Client: What surface does this minibinder cover on its target, a lipocalin-like domain-containing protein from Acetobacter?

Consultant: It covers a hydrophobic patch of strands and neighboring aromatic loops, with charged residues around the rim. Every structure and binding effect described here is computed, not measured.

Client: The target sequence is: MSVYLRAALALTCSLLAVQSATAAPVTTKTLPEWMLGEWVVTHVYQARGMDRTYFDPYQYYPGKHMTITPRQLLLTDFGCEVESVTHSTGRFKAVFSEGIGGLTPGMFDGLPKFPEKITYEKVKCSHRLAVVKDDDSSDGKETHMVFEKTISDQWNVIIRSHTEIDLPYYGNNYLQLRKVTPATS

The 90-residue starting binder is: GLSDEELVSKLSKVVTGMKTEEDAAEAVELAFAILAKGGEDAIKQMVKILRENKSKVKRLKKAMKNSAEDVDPDDFFMLLKILNQVENEK

Predicted starting complex, target first:
């Protein structure tokens, strides 16, 4: 066995170790610190052919807030109790479809253009949450109701920037949100 | 069970005449029965009844808290979205 053969094997092992260290996905139990806080829905896109007689997301969702805490995502009517969070990359079409019941971007009118490859937080939910405001809390307090039926949901939170995220959402809706700047210091 | 028409008629009477927490609970049970059957026309009529009785929506949402354990989650969330929408309408 020549000296060149041994040197090649050593270099190969070193390269593999470096590549493995930089490629490992990270799964945590909490959402990243930059996501925490209040977000406001800026745009709504719904799949073609949806009956809006009962509920019109184009009138309802714009201006609504999502509150993100380390273990919860709470968007006005639905929430997610976080089981795990995986920082991920993927093709936009696949991530979109996975997060919205298998629907494709082509089934939506007016979607903006997206990069082919995107970064997202894959959020596994242990269960869905419901938000029901208590009438007796006229001072603005909310009483949340945890709805523990039907386990395991997944939210794909697409990261456009640390202040702009997109969310494939219930009801065949695609939401765009912007982080609310805290009013003061 | 009751037909769609019977459920809608009963819902209209209970919501329009709502005075007690028991009335609100009955209205919520009727609303869930309509959603569970999934009749498109019955659901549209339910939404019309709720829009015509916007002052009752907060009491209906409060009454929903007692039903969370017994109801299909999709129906629960649909009714909650409908009530929130009606409450927000002008």
């Amino acid at each position: 066995m020549s000296v060149y053969l041994r040197a090649a094997l050593a270099l190969t092992c070193s390269l593999l170790a470096v590549q493995s260290a930089t490629a490992a996905p990270v799964t945590t139990k909490t959402l990243p610190e930059w996501m925490l806080g209040e977000w406001v829905v800026t745009h709504v896109y719904q799949a073609r052919g949806m009956d809006r007689t009962y509920f019109d997301p184009y009138q309802y969702y714009p201006g609504k807030h999502m509150t993100i805490t380390p273990r919860q995502l709470l968007l006005t009517d639905f929430g997610c109790e976080v089981e795990s969070v995986t920082h991920s990359t993927g093709r936009f079409k696949a991530v979109f479809s996975e997060g919205i019941g298998g629907l494709t971007p082509g089934m939506f009118d007016g979607l903006p253009k997206f990069p082919e490859k995107i970064t997202y937080e894959k959020v596994k939910c242990s269960h869905r949450l419901a938000v029901v405001k208590d009438d007796d809390s006229s001072d603005g307090k909310e009483t949340h109701m945890v709805f523990e039926k039907t386990i395991s949901d997944q939210w794909n939170v697409i990261i456009r920037s640390h202040t702009e995220i997109d969310l494939p959402y219930y009801g065949n809706n695609y939401l765009q949100l912007r982080k609310v700047t805290p009013a003061t210091s | 069970g009751l037909s769609d028409e019977e459920l809608v008629s009963k819902l209209s009477k209970v919501v329009t005449g709502m005075k007690t927490e028991e009335d609100a609970a009955e209205a919520v049970e009727l609303a869930f029965a309509i959603l569970a059957k999934g009749g498109e026309d019955a659901i549209k009529q339910m939404v019309k009844i709720l829009r015509e009785n916007k002052s009752k929506v907060k009491r209906l949402k409060k009454a929903m808290k007692n039903s969370a354990e017994d109801v299909d989650p999709d129906d629960f969330f649909m009714l909650l979205k409908i009530l929130n929408q009606v409450e927000n309408e002008k």

Each mutant is compared with the parent, the best binder so far. What does p.Ile43Lys in helix 3 do?

Consultant: It is predicted to be helpful and is carried forward. Both side chains rest against target Tyr54, so the contacts don't explain the gain. Lysine may suit a partly exposed position, offering a hydrocarbon stem and a water-friendly tip.

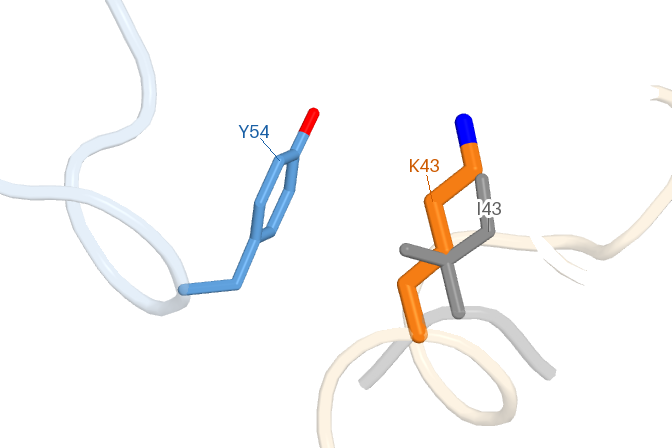
The p.Ile43Lys edit beside target Tyr54, with the old side chain gray, the new one orange and the target blue. Each close-up shows one of several predicted models, with close polar atoms joined by dashes; the description keeps to bonds found in a majority of the models.

Client: What about p.Ala68Ile in helix 4?

Consultant: Predicted affinity is about the same, so the parent stays. Isoleucine keeps alanine's contact with target Phe147, reaches Glu148 and makes a backbone hydrogen bond to Lys149, without evident benefit.

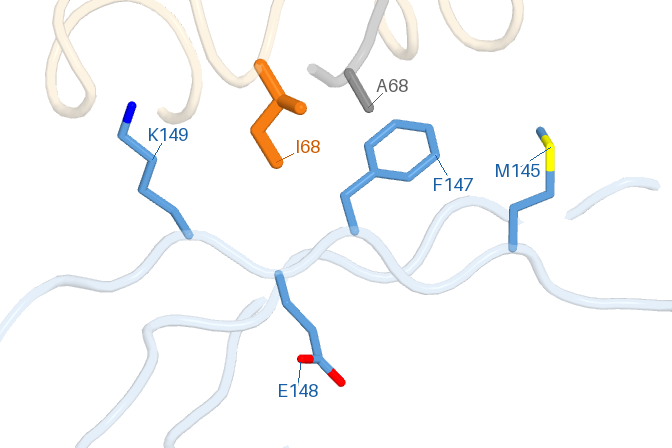
The p.Ala68Ile edit with target Met145, Phe147, Glu148 and Lys149.

Client: And p.Lys44Asn in helix 3 with p.Glu69Asn in helix 4?

Consultant: This mutant is predicted to bind more tightly and becomes the parent. Binder Lys44 lies against target Thr53, whereas Asn44 also hydrogen-bonds to it and to the Tyr54 backbone. Binder Glu69 has no steady partner, but Asn69 makes a backbone hydrogen bond to target Lys149. Binder Glu40 also ceases to crowd the like-charged target Asp51. Either edit could be responsible.

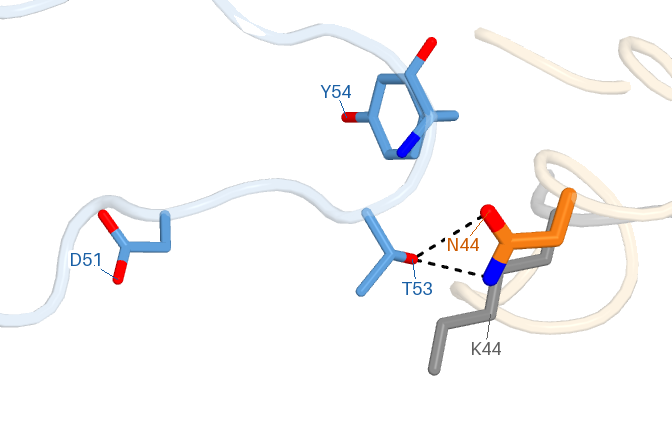
The p.Lys44Asn edit with target Asp51, Thr53 and Tyr54.

Client: Suppose p.Ala68Ile comes with p.Phe77Ile in helix 5?

Consultant: The calculation favors the pair, and both are kept. Binder Ile68 sits against target Met145 and Phe147, which alanine only grazes. Binder Ile77 retains phenylalanine's contacts with target Phe78 and Phe147 but loses Ala130. Since p.Ala68Ile alone is neutral in an earlier parent, the gain may come from position 77 or from the combination.

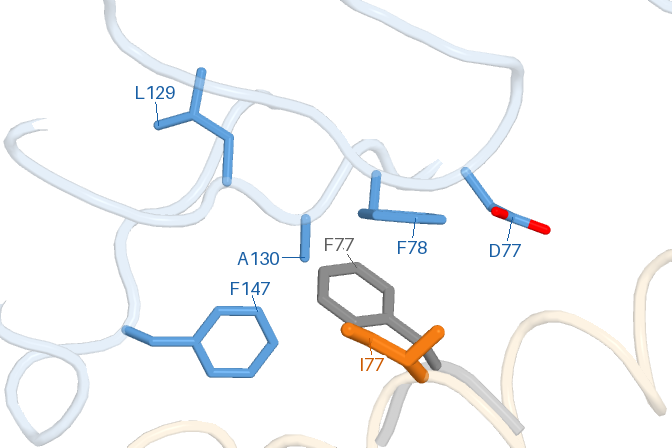
The p.Phe77Ile edit with target Asp77, Phe78, Leu129, Ala130 and Phe147.

Client: How do p.Ile68Val and, in helix 5, p.Phe76Trp fare?

Consultant: Predicted affinity is lower, and neither is kept. Binder Val68 still meets target Met145 and Phe147. Tryptophan adds target Val132 and Met145 to phenylalanine's partners, Ala130 and Phe147. The larger ring may fit awkwardly, or valine may fill its space less well.

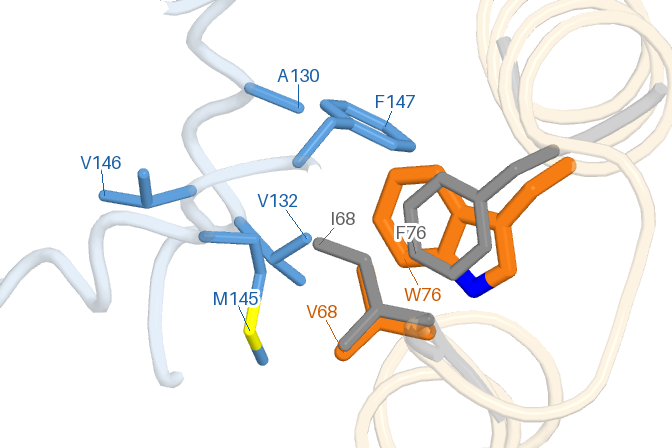
The p.Phe76Trp and p.Ile68Val edits with target Ala130, Val132, Met145, Val146 and Phe147.

Client: What does p.Asn88Glu in helix 5 do?

Consultant: It is predicted to be harmless but no improvement, so the parent stands. Asparagine only brushes target Lys64, while glutamate forms a salt bridge with it. An exposed ion pair may repay little more than the cost of displacing water.

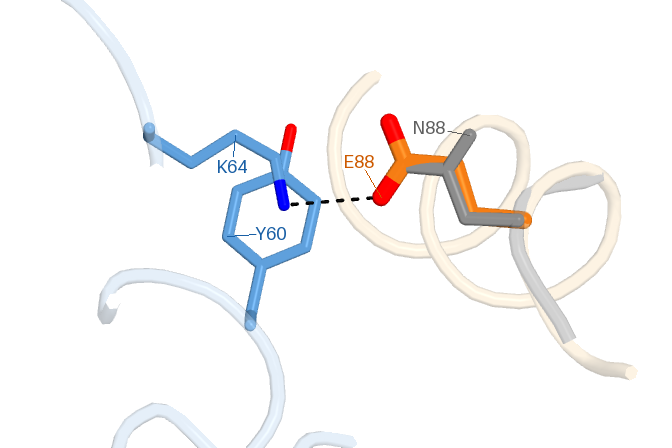
The p.Asn88Glu edit with target Tyr60 and Lys64.

Client: And p.Leu80Lys with p.Glu87Gln, in the same helix?

Consultant: The mutant is expected to be a weaker binder and is set aside. Binder Leu80 lies against target Asp77 and Val132. Lysine gives up Val132 for a salt bridge with target Asp77, contact with Phe78 and a hydrogen bond to the Val131 backbone. Neither residue at binder position 87 has a steady partner. Partly burying a charge may be the cost, though the edits aren't separated.

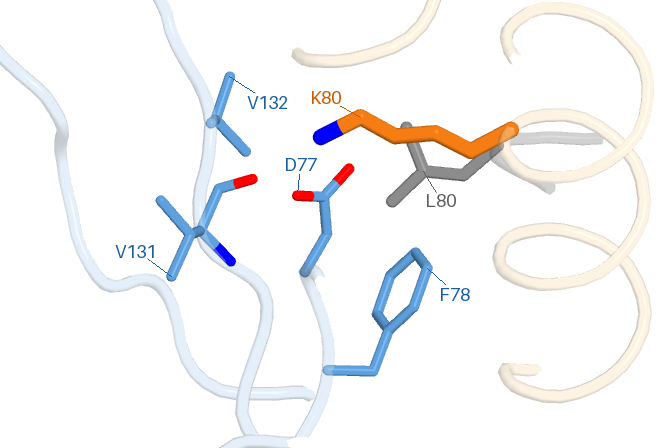
The p.Leu80Lys edit with target Asp77, Phe78, Val131 and Val132.

Client: What about p.Glu87Leu alone?

Consultant: Predicted affinity is higher, making this the parent. Glutamate has no lasting contact, and leucine merely skims target Asp135. However, binder Lys61 shifts from target Asp134 to a salt bridge with Asp135 and contact with Val132. Removing a negative charge near this acidic loop may help. If so, the accompanying edit at position 80 presumably masks that benefit for glutamine.

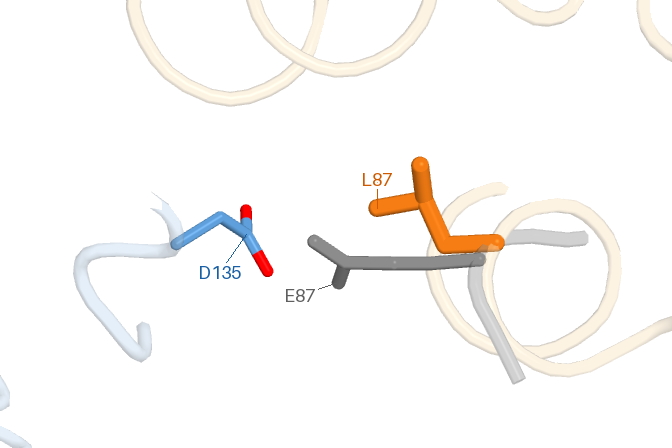
The p.Glu87Leu edit with target Asp135.

Client: How does p.Asn44Asp do with p.Asp74Gly in helix 5?

Consultant: The pair is predicted to be very harmful and is dropped. Binder Asp44 keeps asparagine's hydrogen bonds to target Thr53 and Tyr54 but brings negative charge toward the loop carrying Asp51. Binder Gly74 loses aspartate's salt bridge with target Arg128, scarcely reaches Tyr170 and may loosen its own helix. Both edits could contribute.

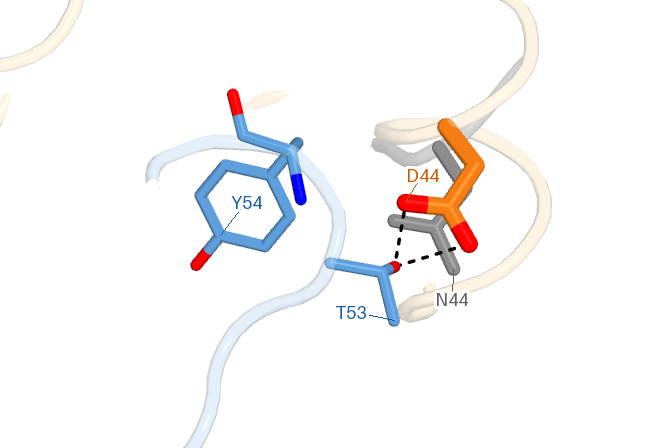
The p.Asn44Asp edit with target Thr53 and Tyr54.

Client: And p.Lys58Arg with p.Ile68Thr, both in helix 4?

Consultant: This mutant is predicted to bind far more weakly, so the parent stays. Binder Arg58 still meets target Asp135 but lacks lysine's salt bridge with Asp136. Binder Thr68 loses isoleucine's hold on target Met145 and Phe147. A small polar residue probably suits that greasy patch poorly, although its share is uncertain.

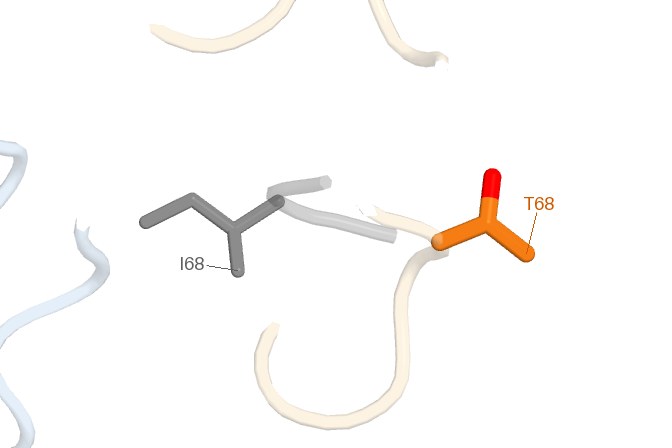
The p.Ile68Thr edit, with the old binder laid onto the new pose and no target residue near enough to draw.

Client: What happens with p.Ile68His and p.Asn69Gly?

Consultant: They are strongly disfavored by the calculation and aren't kept. Binder His68 retains target Met145 but loses Phe147, while Gly69 gives up the hydrogen bond that asparagine makes to target Glu148 in this parent. Poorer hydrophobic packing and a more flexible helix are both plausible causes.

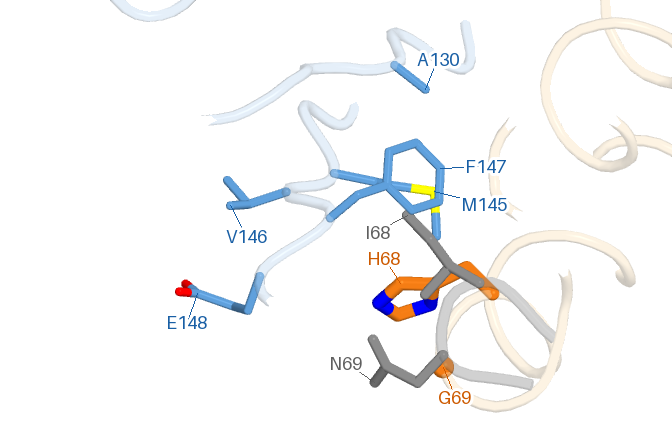
The p.Ile68His and p.Asn69Gly edits with target Ala130, Met145, Val146, Phe147 and Glu148.

Client: What about the neighboring p.Asp70Glu?

Consultant: Predicted binding is essentially unchanged, and the parent remains. The charge is conserved, and neither side chain steadily engages the target.

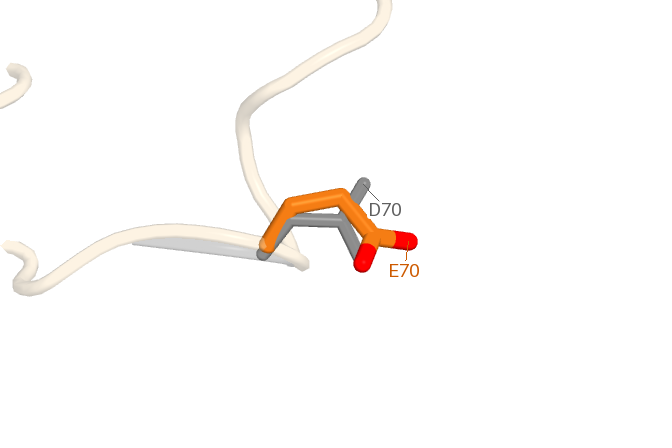
The p.Asp70Glu edit, with no target residue near enough to draw.

Client: Suppose p.Val47Gly in helix 3 accompanies p.Asn88Glu?

Consultant: The mutant is expected to be a stronger binder, and both edits are carried forward. Binder Glu88 again turns a glancing contact into a salt bridge with target Lys64. Glycine largely surrenders valine's contact with target Tyr54, while binder Glu40 gains a hydrogen bond to that tyrosine. Binder Asn44 switches from the target's Tyr54 backbone to that of Thr53, which binder Arg51 also engages. As p.Asn88Glu alone is neutral in an earlier parent, glycine may help by making room for this loop.

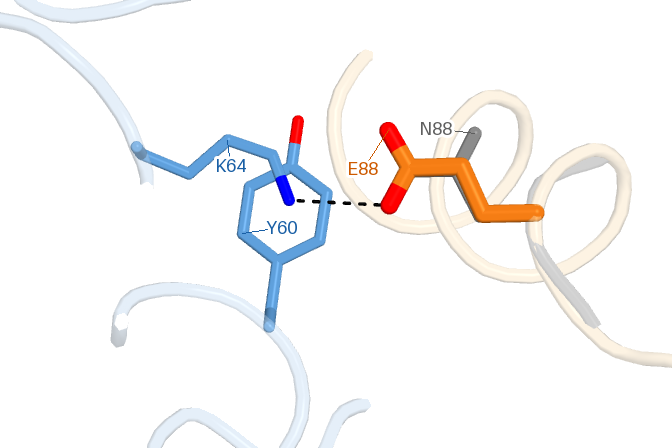
The p.Asn88Glu edit in this pair, with target Tyr60 and Lys64.

Client: How do p.Gly47Leu and p.Ile68Leu compare?

Consultant: Together they are predicted to be harmful, so neither stays. Binder Leu47 restores packing against target Tyr54, but the new hydrogen bonds from binder Glu40, Asn44 and Arg51 disappear, consistent with that loop needing room. Binder Leu68 meets target Met145 and Phe147 as isoleucine does, though its different shape may also matter.

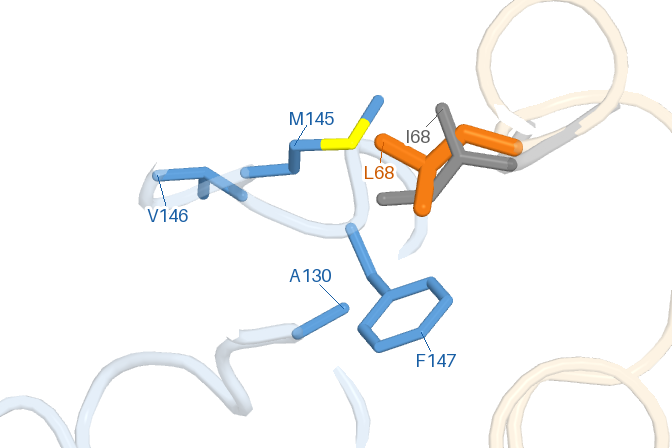
The p.Ile68Leu edit with target Ala130, Met145, Val146 and Phe147.

Client: And p.Lys65Val in helix 4 with p.Lys81Pro in helix 5?

Consultant: The pair is predicted to be roughly neutral and isn't adopted. Binder Val65 keeps contact with target Val132 and Met145, while binder Pro81 keeps target Phe55 and Phe78 and adds Tyr60. The lysines' hydrogen bonds to target Thr143 and Tyr61 are lost. Nonpolar contact may be what matters here, though proline usually strains a helix.

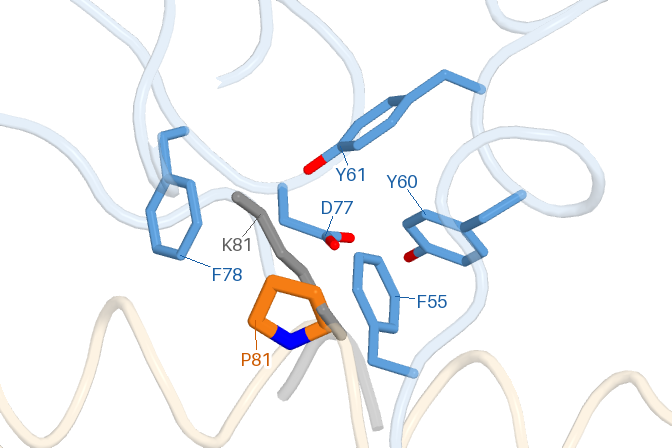
The p.Lys81Pro edit with target Phe55, Tyr60, Tyr61, Asp77 and Phe78.

Client: Which design comes out best overall?

Consultant: The one carrying p.Ile43Lys, p.Lys44Asn, p.Val47Gly, p.Ala68Ile, p.Glu69Asn, p.Phe77Ile, p.Glu87Leu and p.Asn88Glu. It is predicted to bind far more tightly than the start, with a confidently modelled interface.

Its sequence is: GLSDEELVSKLSKVVTGMKTEEDAAEAVELAFAILAKGGEDAKNQMGKILRENKSKVKRLKKAMKNSINDVDPDDFIMLLKILNQVLEEK

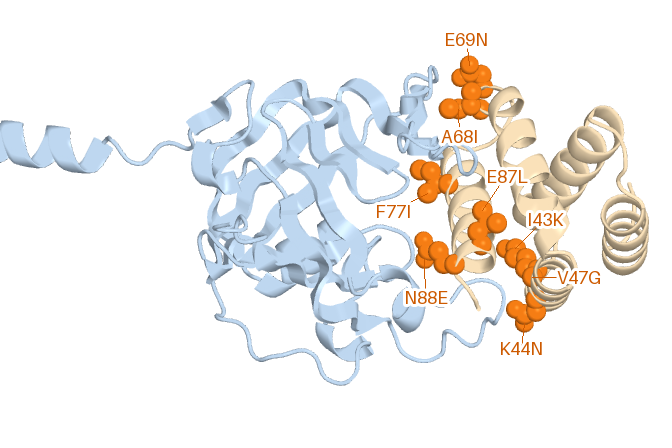
The whole final complex, with the target pale blue, the binder pale orange and side chains that differ from the start as orange spheres.

Client: So what does this target want from a binder?

Consultant: The predictions favor a hydrophobic center, with binder Ile68, Phe76, Ile77 and Leu80 covering target Phe78, Ala130, Val132, Met145 and Phe147. Beside target Thr53 and Tyr54, they favor lysine at binder position 43, hydrogen-bonding side chains at 40, 44 and 51, and apparently little bulk at 47. At the rim, the favored design sets binder Lys61 and Lys62 against target Asp135 and Asp136, has uncharged Leu87 nearby, and pairs binder Asp74 with target Arg128.

The warnings all come from paired edits, so they are less certain. The calculation disfavors mutants with polar residues at binder position 68, tryptophan at 76, lysine at 80, aspartate at 44, or glycine replacing the polar contacts at 69 or 74. An added contact does not by itself mean higher predicted affinity.